# Minibinder design against a clostridial nucleoside 2-deoxyribosyltransferase domain

The target is the nucleoside 2-deoxyribosyltransferase domain-containing protein from Clostridium sp.

Target sequence: MKIKYYGDKIEKSTRAISLCGPTPRNNKVTSWRKEALNILQNINYDGIVYVPELKDETPVFKTKDEQVSWERDCYMNSNVLLFWVPRKFPSMLGLTTNVEFGYWLKSKKCIYGRPDGAYRTHYLDWLYNLEYNKNPINSLEELLKQAVKMSKGEQL

Starting binder: NKKRKLTEDEKIFLDMLEEQLAEIEEFIKEEKKDKKKKKKNSDDREEDYELMKEEFEELLDELKARARKYGNPEFRDFIKRFEKLLRSLLS

The predicted pose of the binder on its target:
Amino acid sequence: MKIKYYGDKIEKSTRAISLCGPTPRNNKVTSWRKEALNILQNINYDGIVYVPELKDETPVFKTKDEQVSWERDCYMNSNVLLFWVPRKFPSMLGLTTNVEFGYWLKSKKCIYGRPDGAYRTHYLDWLYNLEYNKNPINSLEELLKQAVKMSKGEQL
Amino acid sequence: NKKRKLTEDEKIFLDMLEEQLAEIEEFIKEEKKDKKKKKKNSDDREEDYELMKEEFEELLDELKARARKYGNPEFRDFIKRFEKLLRSLLS
């Protein structure tokens, strides 16, 4: 498995998963992406995984435009966009993630989930069903297993 | 800039953003109501409010960057309305 963080070189690949979703705004909240990487390793994912976070606390972008450009290039070069939305209002709004989901939905390479009880995910659930004829997955582990299958071109 | 017919994707996208704006408006109204009545411990409420203000300002900066990168005029219009709302609530 190749793990790529903010600022890392984006590579052409036939198998790459971007981990899209809310990012903690402070260091008191553990990122769900750490658990996601552990799960991917345990199920022997051997592709690229893009993690749109700093690897350490060292900044790598001078502007938000640079960050958004990196994220867009990352998503263009991924064959699966995994969206995990553990929304909690007001501590984790997830509005940037919602914007990304709405923009990328028509690419047909999104896979979406959120825990049961996630705050106000009704429109995301409905949009996902409308465009993909699927319900959101409510387990991060199951979402990742299906994303790996999708990355290989397997039917879900 | 000439107006063009919105694609189905753009309509779905804008509908989602408008719903999010309505949720934020409702939340901010409740925070102003709680602050005026002082229903919470004043130290906890002050800390919660400042933390949320910082998160909204960062979120607005990220939305602006995405509007420039993604480039459709309806999205930029939404961001302007969202910025105006946040400025009024943070004043």

All structures and binding effects described here are computed, not measured.

## The acidic side chains and their neighbours

Round 1 applies E23K+E26W to binder helix 1, where E23 lies against target R120 and E26 forms a salt bridge with it. The complex is predicted to be weaker than with the incumbent, the best design so far, which here is the starting binder. The variant cannot be placed reliably, but removing acids and adding a positive charge beside an arginine is a plausible cause.

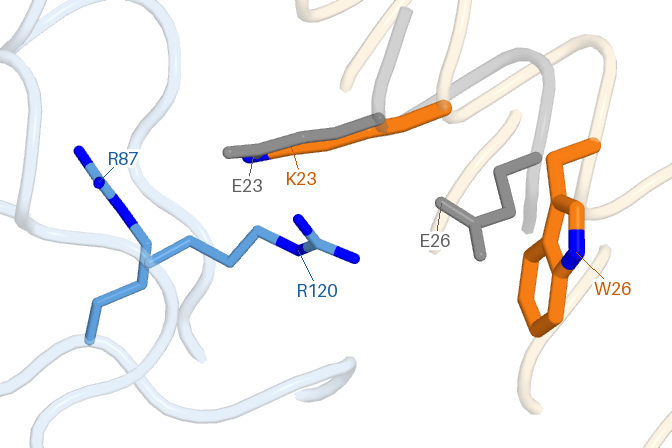
E23K+E26W near target R87 and R120, with old side chains in gray, new ones in orange and target residues in blue. The close-ups each come from a single predicted structure, whose polar contacts are dashed; the text follows the consensus of the predictions, so the two can differ.

Round 2 applies E62Q+R68S to helix 2. Binder E62 forms a salt bridge with target K64 and a hydrogen bond with T96, while binder R68 pairs with target D65. The variant is a comparable predicted hit, and the incumbent stays. Q62 rests on target T96 and S68 makes no lasting contact, so these salt bridges seem to contribute little.

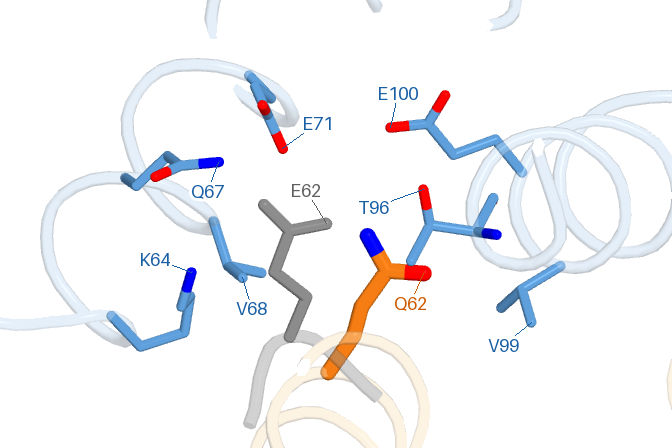
E62Q with target K64, T96 and E100.

Round 3, E62A+R68N, replaces the same partners of target K64, T96 and D65. Predicted affinity comes out even with the incumbent, which is kept. The pose is uncertain, but the tie again suggests that both charges are dispensable.

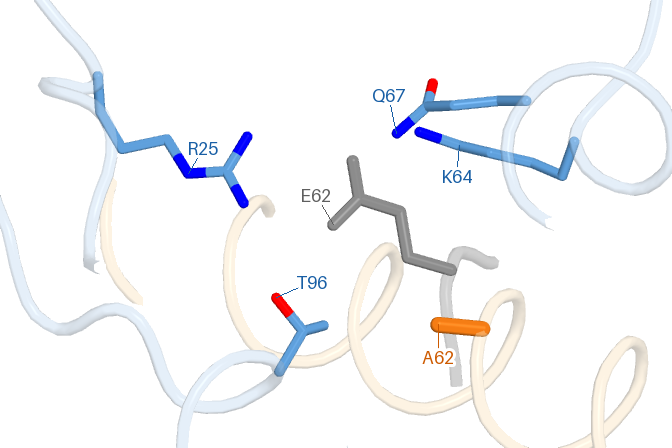
E62A with target K64, Q67 and T96.

Round 4 is E23Y+R66N. Binder E23 touches target R120, and binder R66 lies on target V68 and forms salt bridges with E71 and E100. The pair is a predicted loss for binding and is dropped. No dependable pose emerges. A short asparagine may leave the arginine's site underfilled, though the replacement at 23 could equally be responsible.

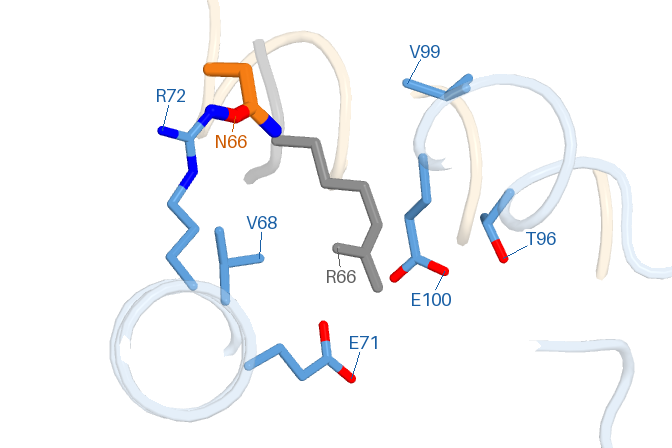
R66N with target V68, E71 and E100.

Round 5, E58M+E62N, replaces the binder glutamates that pair with target K64, one of which also bonds to T96. Modelled binding should persist about unchanged, and the incumbent stands. The geometry is unresolved, but neutralizing K64 does not appear essential.

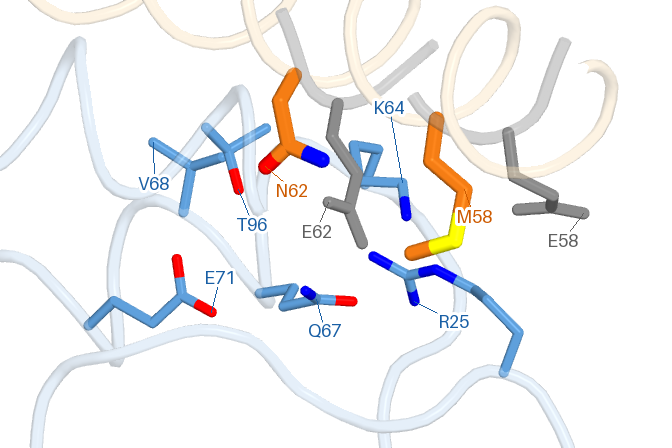
E58M+E62N with target R25, K64 and T96.

## The surface from P90 to Y123

Round 6 is Q20T+R66Y. Binder Q20 rests on target L95, and R66 sits by target V68, E71 and E100. The complex is predicted to be far tighter, and the variant becomes the incumbent. T20 hydrogen-bonds to target N98, and Y66 lies across target V68, V99 and Y103. Binder E55 also gains a bond to the target's L95 backbone, and binder F56 meets that leucine. An aromatic ring probably suits the nonpolar patch better than arginine does, although the credit cannot be divided between the replacements.

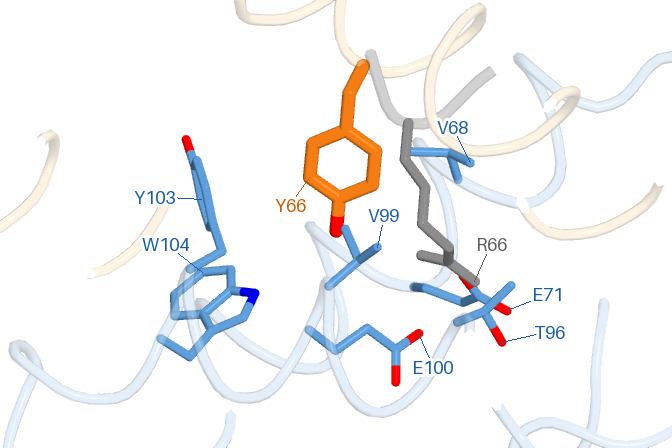
R66Y with target V68, V99, Y103 and W104.

Round 7 is D15G+D48N. Binder D15 only grazes target Y123, and binder D48 sits against target P90. The variant is a stronger predicted hit and is carried forward. The backbone of G15 now hydrogen-bonds to target Y123, while N48 keeps the proline contact. Losing the side chain at 15 may let the tyrosine approach the helix, and a neutral amide may sit more easily on proline than a charge does.

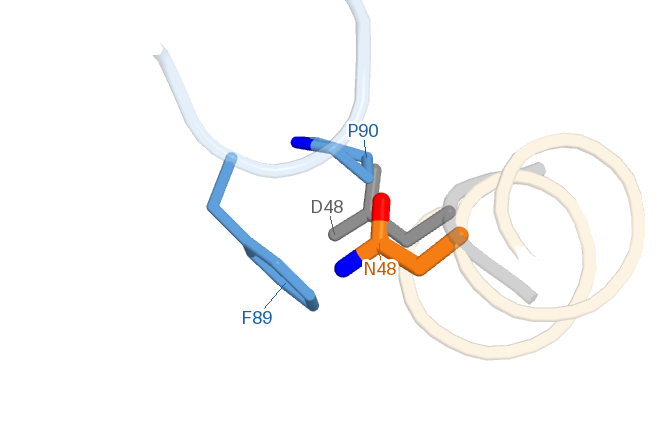
D48N with target F89 and P90.

Round 8 is F13V+R68K. Binder F13 covers target V99, G102 and Y103, and R68 pairs with target D65. Predicted affinity falls behind the incumbent's, so neither replacement is kept. K68 preserves the salt bridge, but V13 no longer reaches target V99, and the bond from binder G15 to target Y123 disappears. Glycine leaves room on the target helix that valine is probably too small to fill.

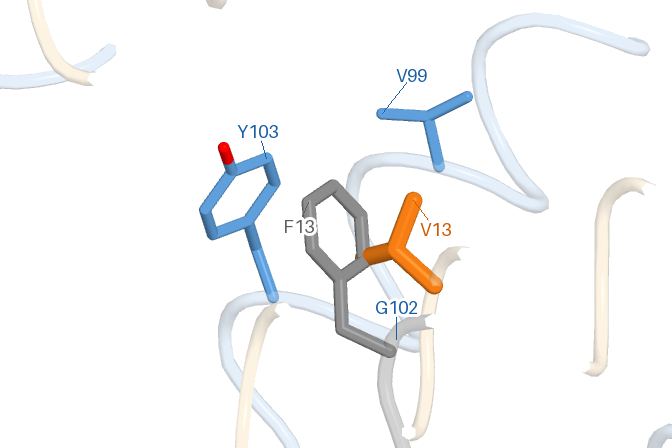
F13V with target V99, G102 and Y103.

Round 9, F13Y+L59V, changes the same ring over target V99, G102 and Y103, along with binder L59, which touches target L95 and T96. It is a predicted gain for binding and becomes the incumbent. Both new side chains keep their predecessors' partners, and binder E58 now touches target T96. The result fits a preference for a ring at 13, but such similar contacts do not explain the improvement.

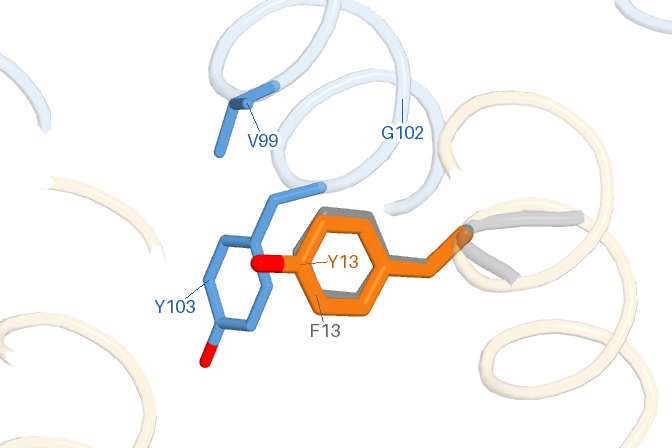
F13Y with target V99, G102 and Y103.

## Helix 2 and the flanks of the interface

Round 10 is E62F+K69H. Binder E62 touches target T96 and pairs with K64, but lies close to the like charges of E71 and E100. Binder K69 rests on target D65 and V68 and hydrogen-bonds to S69. Predicted binding should hold roughly steady, leaving the incumbent in place. F62 spreads over target V68, T96, V99 and E100, and H69 shifts to target R72. Added packing and relief from repulsion may simply offset the lost polar contacts.

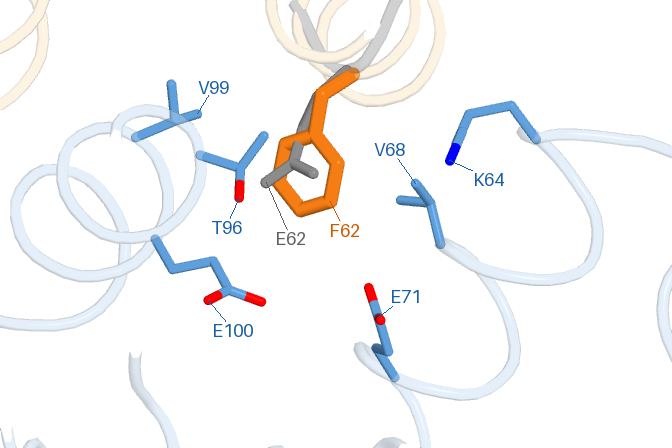
E62F with target V68, T96, V99 and E100.

Round 11 is E55A+Y66F. Binder E55 lies along target L93 to L95, forms a salt bridge with R25 and hydrogen-bonds to the backbone of G94 and L95. Binder Y66 covers target V68, V99 and Y103 and, in the incumbent, hydrogen-bonds to W104. The complex is predicted to be much weaker, and the variant is discarded. It has no trustworthy pose. Both replacements delete hydrogen-bonding groups, so either could account for the drop.

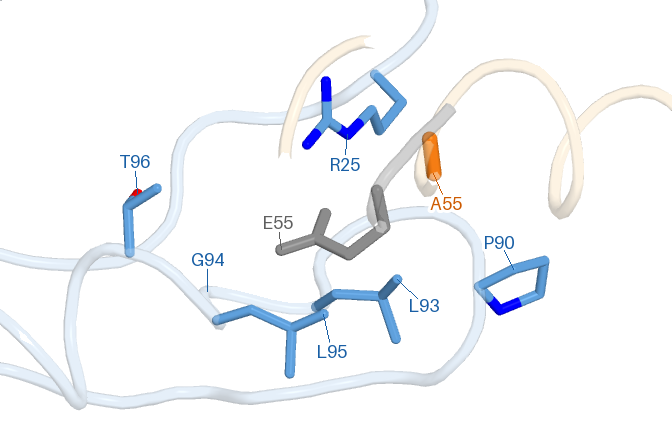
E55A with target R25, G94 and L95.

Round 12, E19L+Y66K, replaces binder E19, which rests on target Y123, and the tyrosine bonded to target W104. The variant is a much weaker predicted hit and is set aside. L19 still touches target Y123, although the G15 bond to it is lost, and K66 keeps only target V99. A flexible, charged chain probably cannot reproduce the ring's coverage or its hydrogen bond.

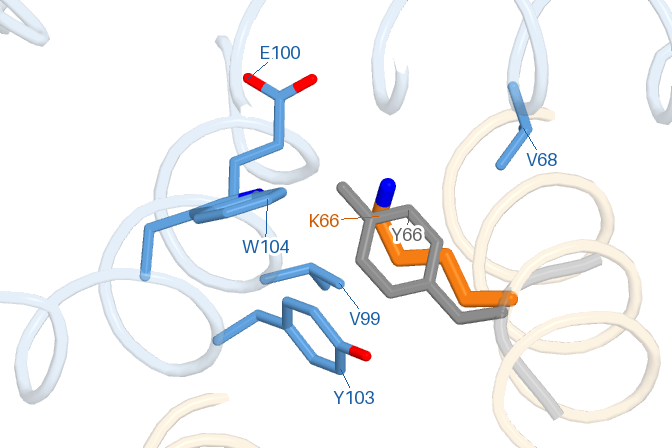
Y66K with target V68, V99, Y103 and W104.

Round 13 is I12F+R68H. Binder I12 touches target L127 and E131, and R68 pairs with target D65. Predicted affinity comes out far behind, and the incumbent stays. F12 additionally reaches target L105 and K106, binder M16 trades target L124 for L127, and H68 hardly reaches D65. Since earlier rounds tolerate losing that salt bridge, the likelier cause is a bulky ring disturbing how helix 1 sits.

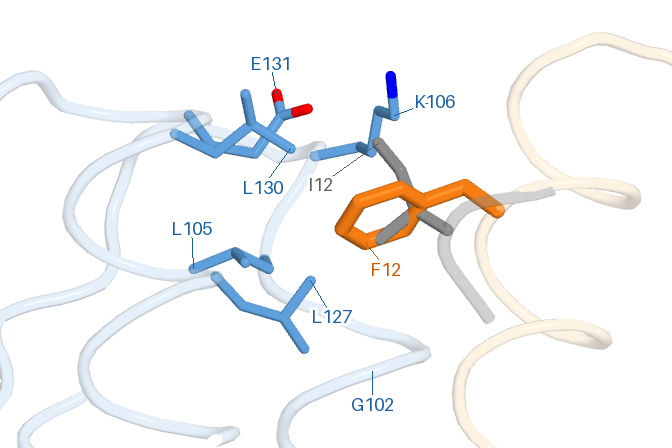
I12F with target L105, K106, L127 and E131.

Round 14 is E54D+K69F. Binder E54 forms a salt bridge with target R25, and K69 contacts target D65, V68 and S69. The pair is predicted to be binding-neutral and is not adopted. The shorter D54 only brushes R25, while F69 settles on target V68, R72 and Y103. Either both positions are tolerant or the new packing compensates for the lost bonds.

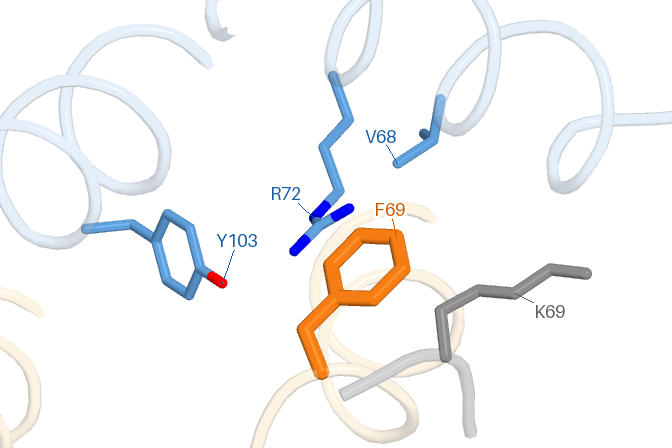
K69F with target V68, R72 and Y103, with the old binder laid onto the new pose.

Round 15, M52S+K69Q, replaces binder M52, which lies against target F89, and the lysine by target D65, V68 and S69. Modelled binding should weaken sharply, so the incumbent remains. S52 has no stable partner, and binder F27 loses target Y119 and R120. Q69 touches target V68 and bonds through its backbone to R72. Because position 69 accepts histidine and phenylalanine in other rounds, losing methionine's nonpolar contact is the more probable cause.

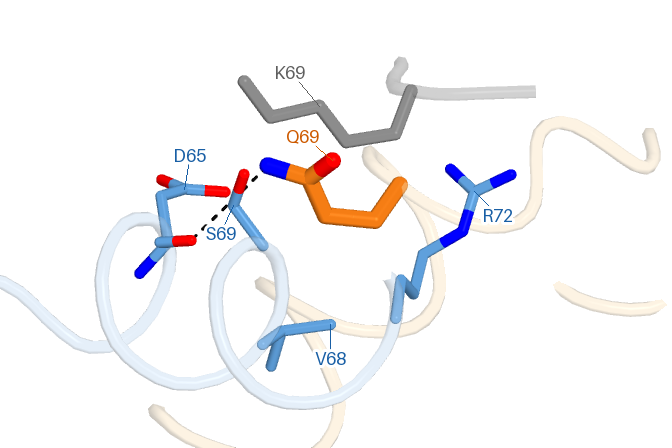
K69Q with target D65, V68, S69 and R72.

Round 16 is E55G+L63W. Binder E55 holds target R25 and the G94 and L95 backbone, and binder L63 touches target V99. The complex is predicted to be much looser, and the variant is rejected. G55 scarcely meets R25, while W63 extends to target L95 and T96 and hydrogen-bonds to the latter. With round 11, this points to the glutamate as an anchor, though glycine may also destabilize the helix and tryptophan may crowd the site.

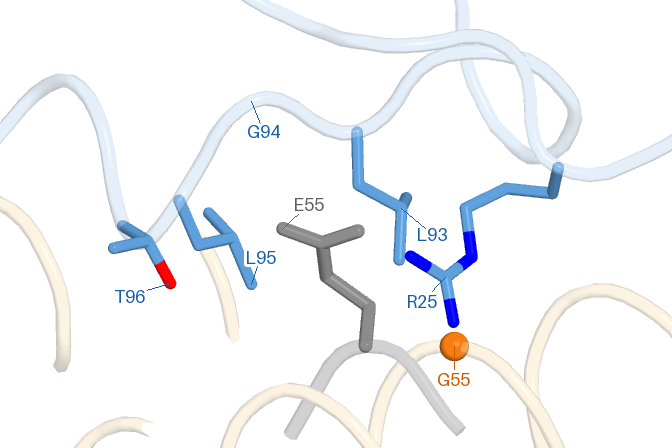
E55G with target R25, L93, G94 and L95.

## The resulting design

The best design overall is the round 9 incumbent, carrying F13Y+D15G+Q20T+D48N+L59V+R66Y. It is predicted to bind far better than the starting binder, and its interface is modelled with confidence.

Final binder: NKKRKLTEDEKIYLGMLEETLAEIEEFIKEEKKDKKKKKKNSDDREENYELMKEEFEEVLDELKAYARKYGNPEFRDFIKRFEKLLRSLLS

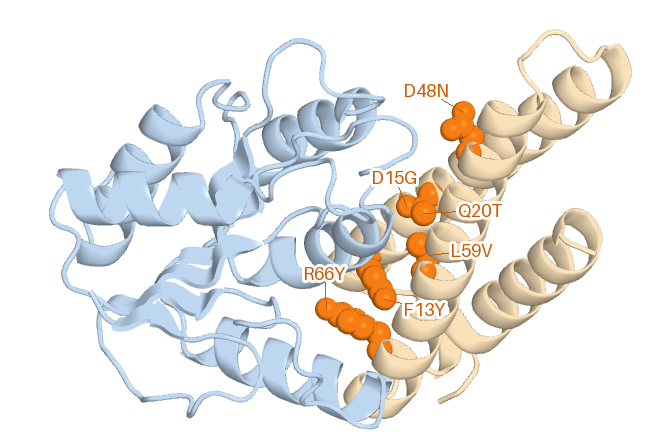
The final complex, with the target in pale blue, the binder in pale orange and side chains that differ from the start as orange spheres.

## What the target wants

Every replacement is tested with a partner, so preferences at single positions are inferences. The predictions favor aromatic coverage of the target helix around V99, G102 and Y103, supplied by a ring at binder position 13 and a tyrosine at 66 whose hydroxyl can reach target W104. They also favor glutamate at binder 55, engaging target R25 and the G94 and L95 backbone, and a nonpolar side chain such as methionine at 52 against target F89.

The best-predicted design also has glycine at 15 beside target Y123, threonine at 20 bonding to target N98, asparagine at 48 on target P90 and valine at 59 over target L95 and T96. Binder positions 58, 62, 68 and 69 appear more forgiving, and the salt bridges to target K64 and D65 look optional.

The predictions argue against shrinking binder residues 13, 52 or 55, replacing Y66, removing the acids facing target R120, or putting large rings at 12 or 63. Touching more of the target does not by itself improve predicted binding.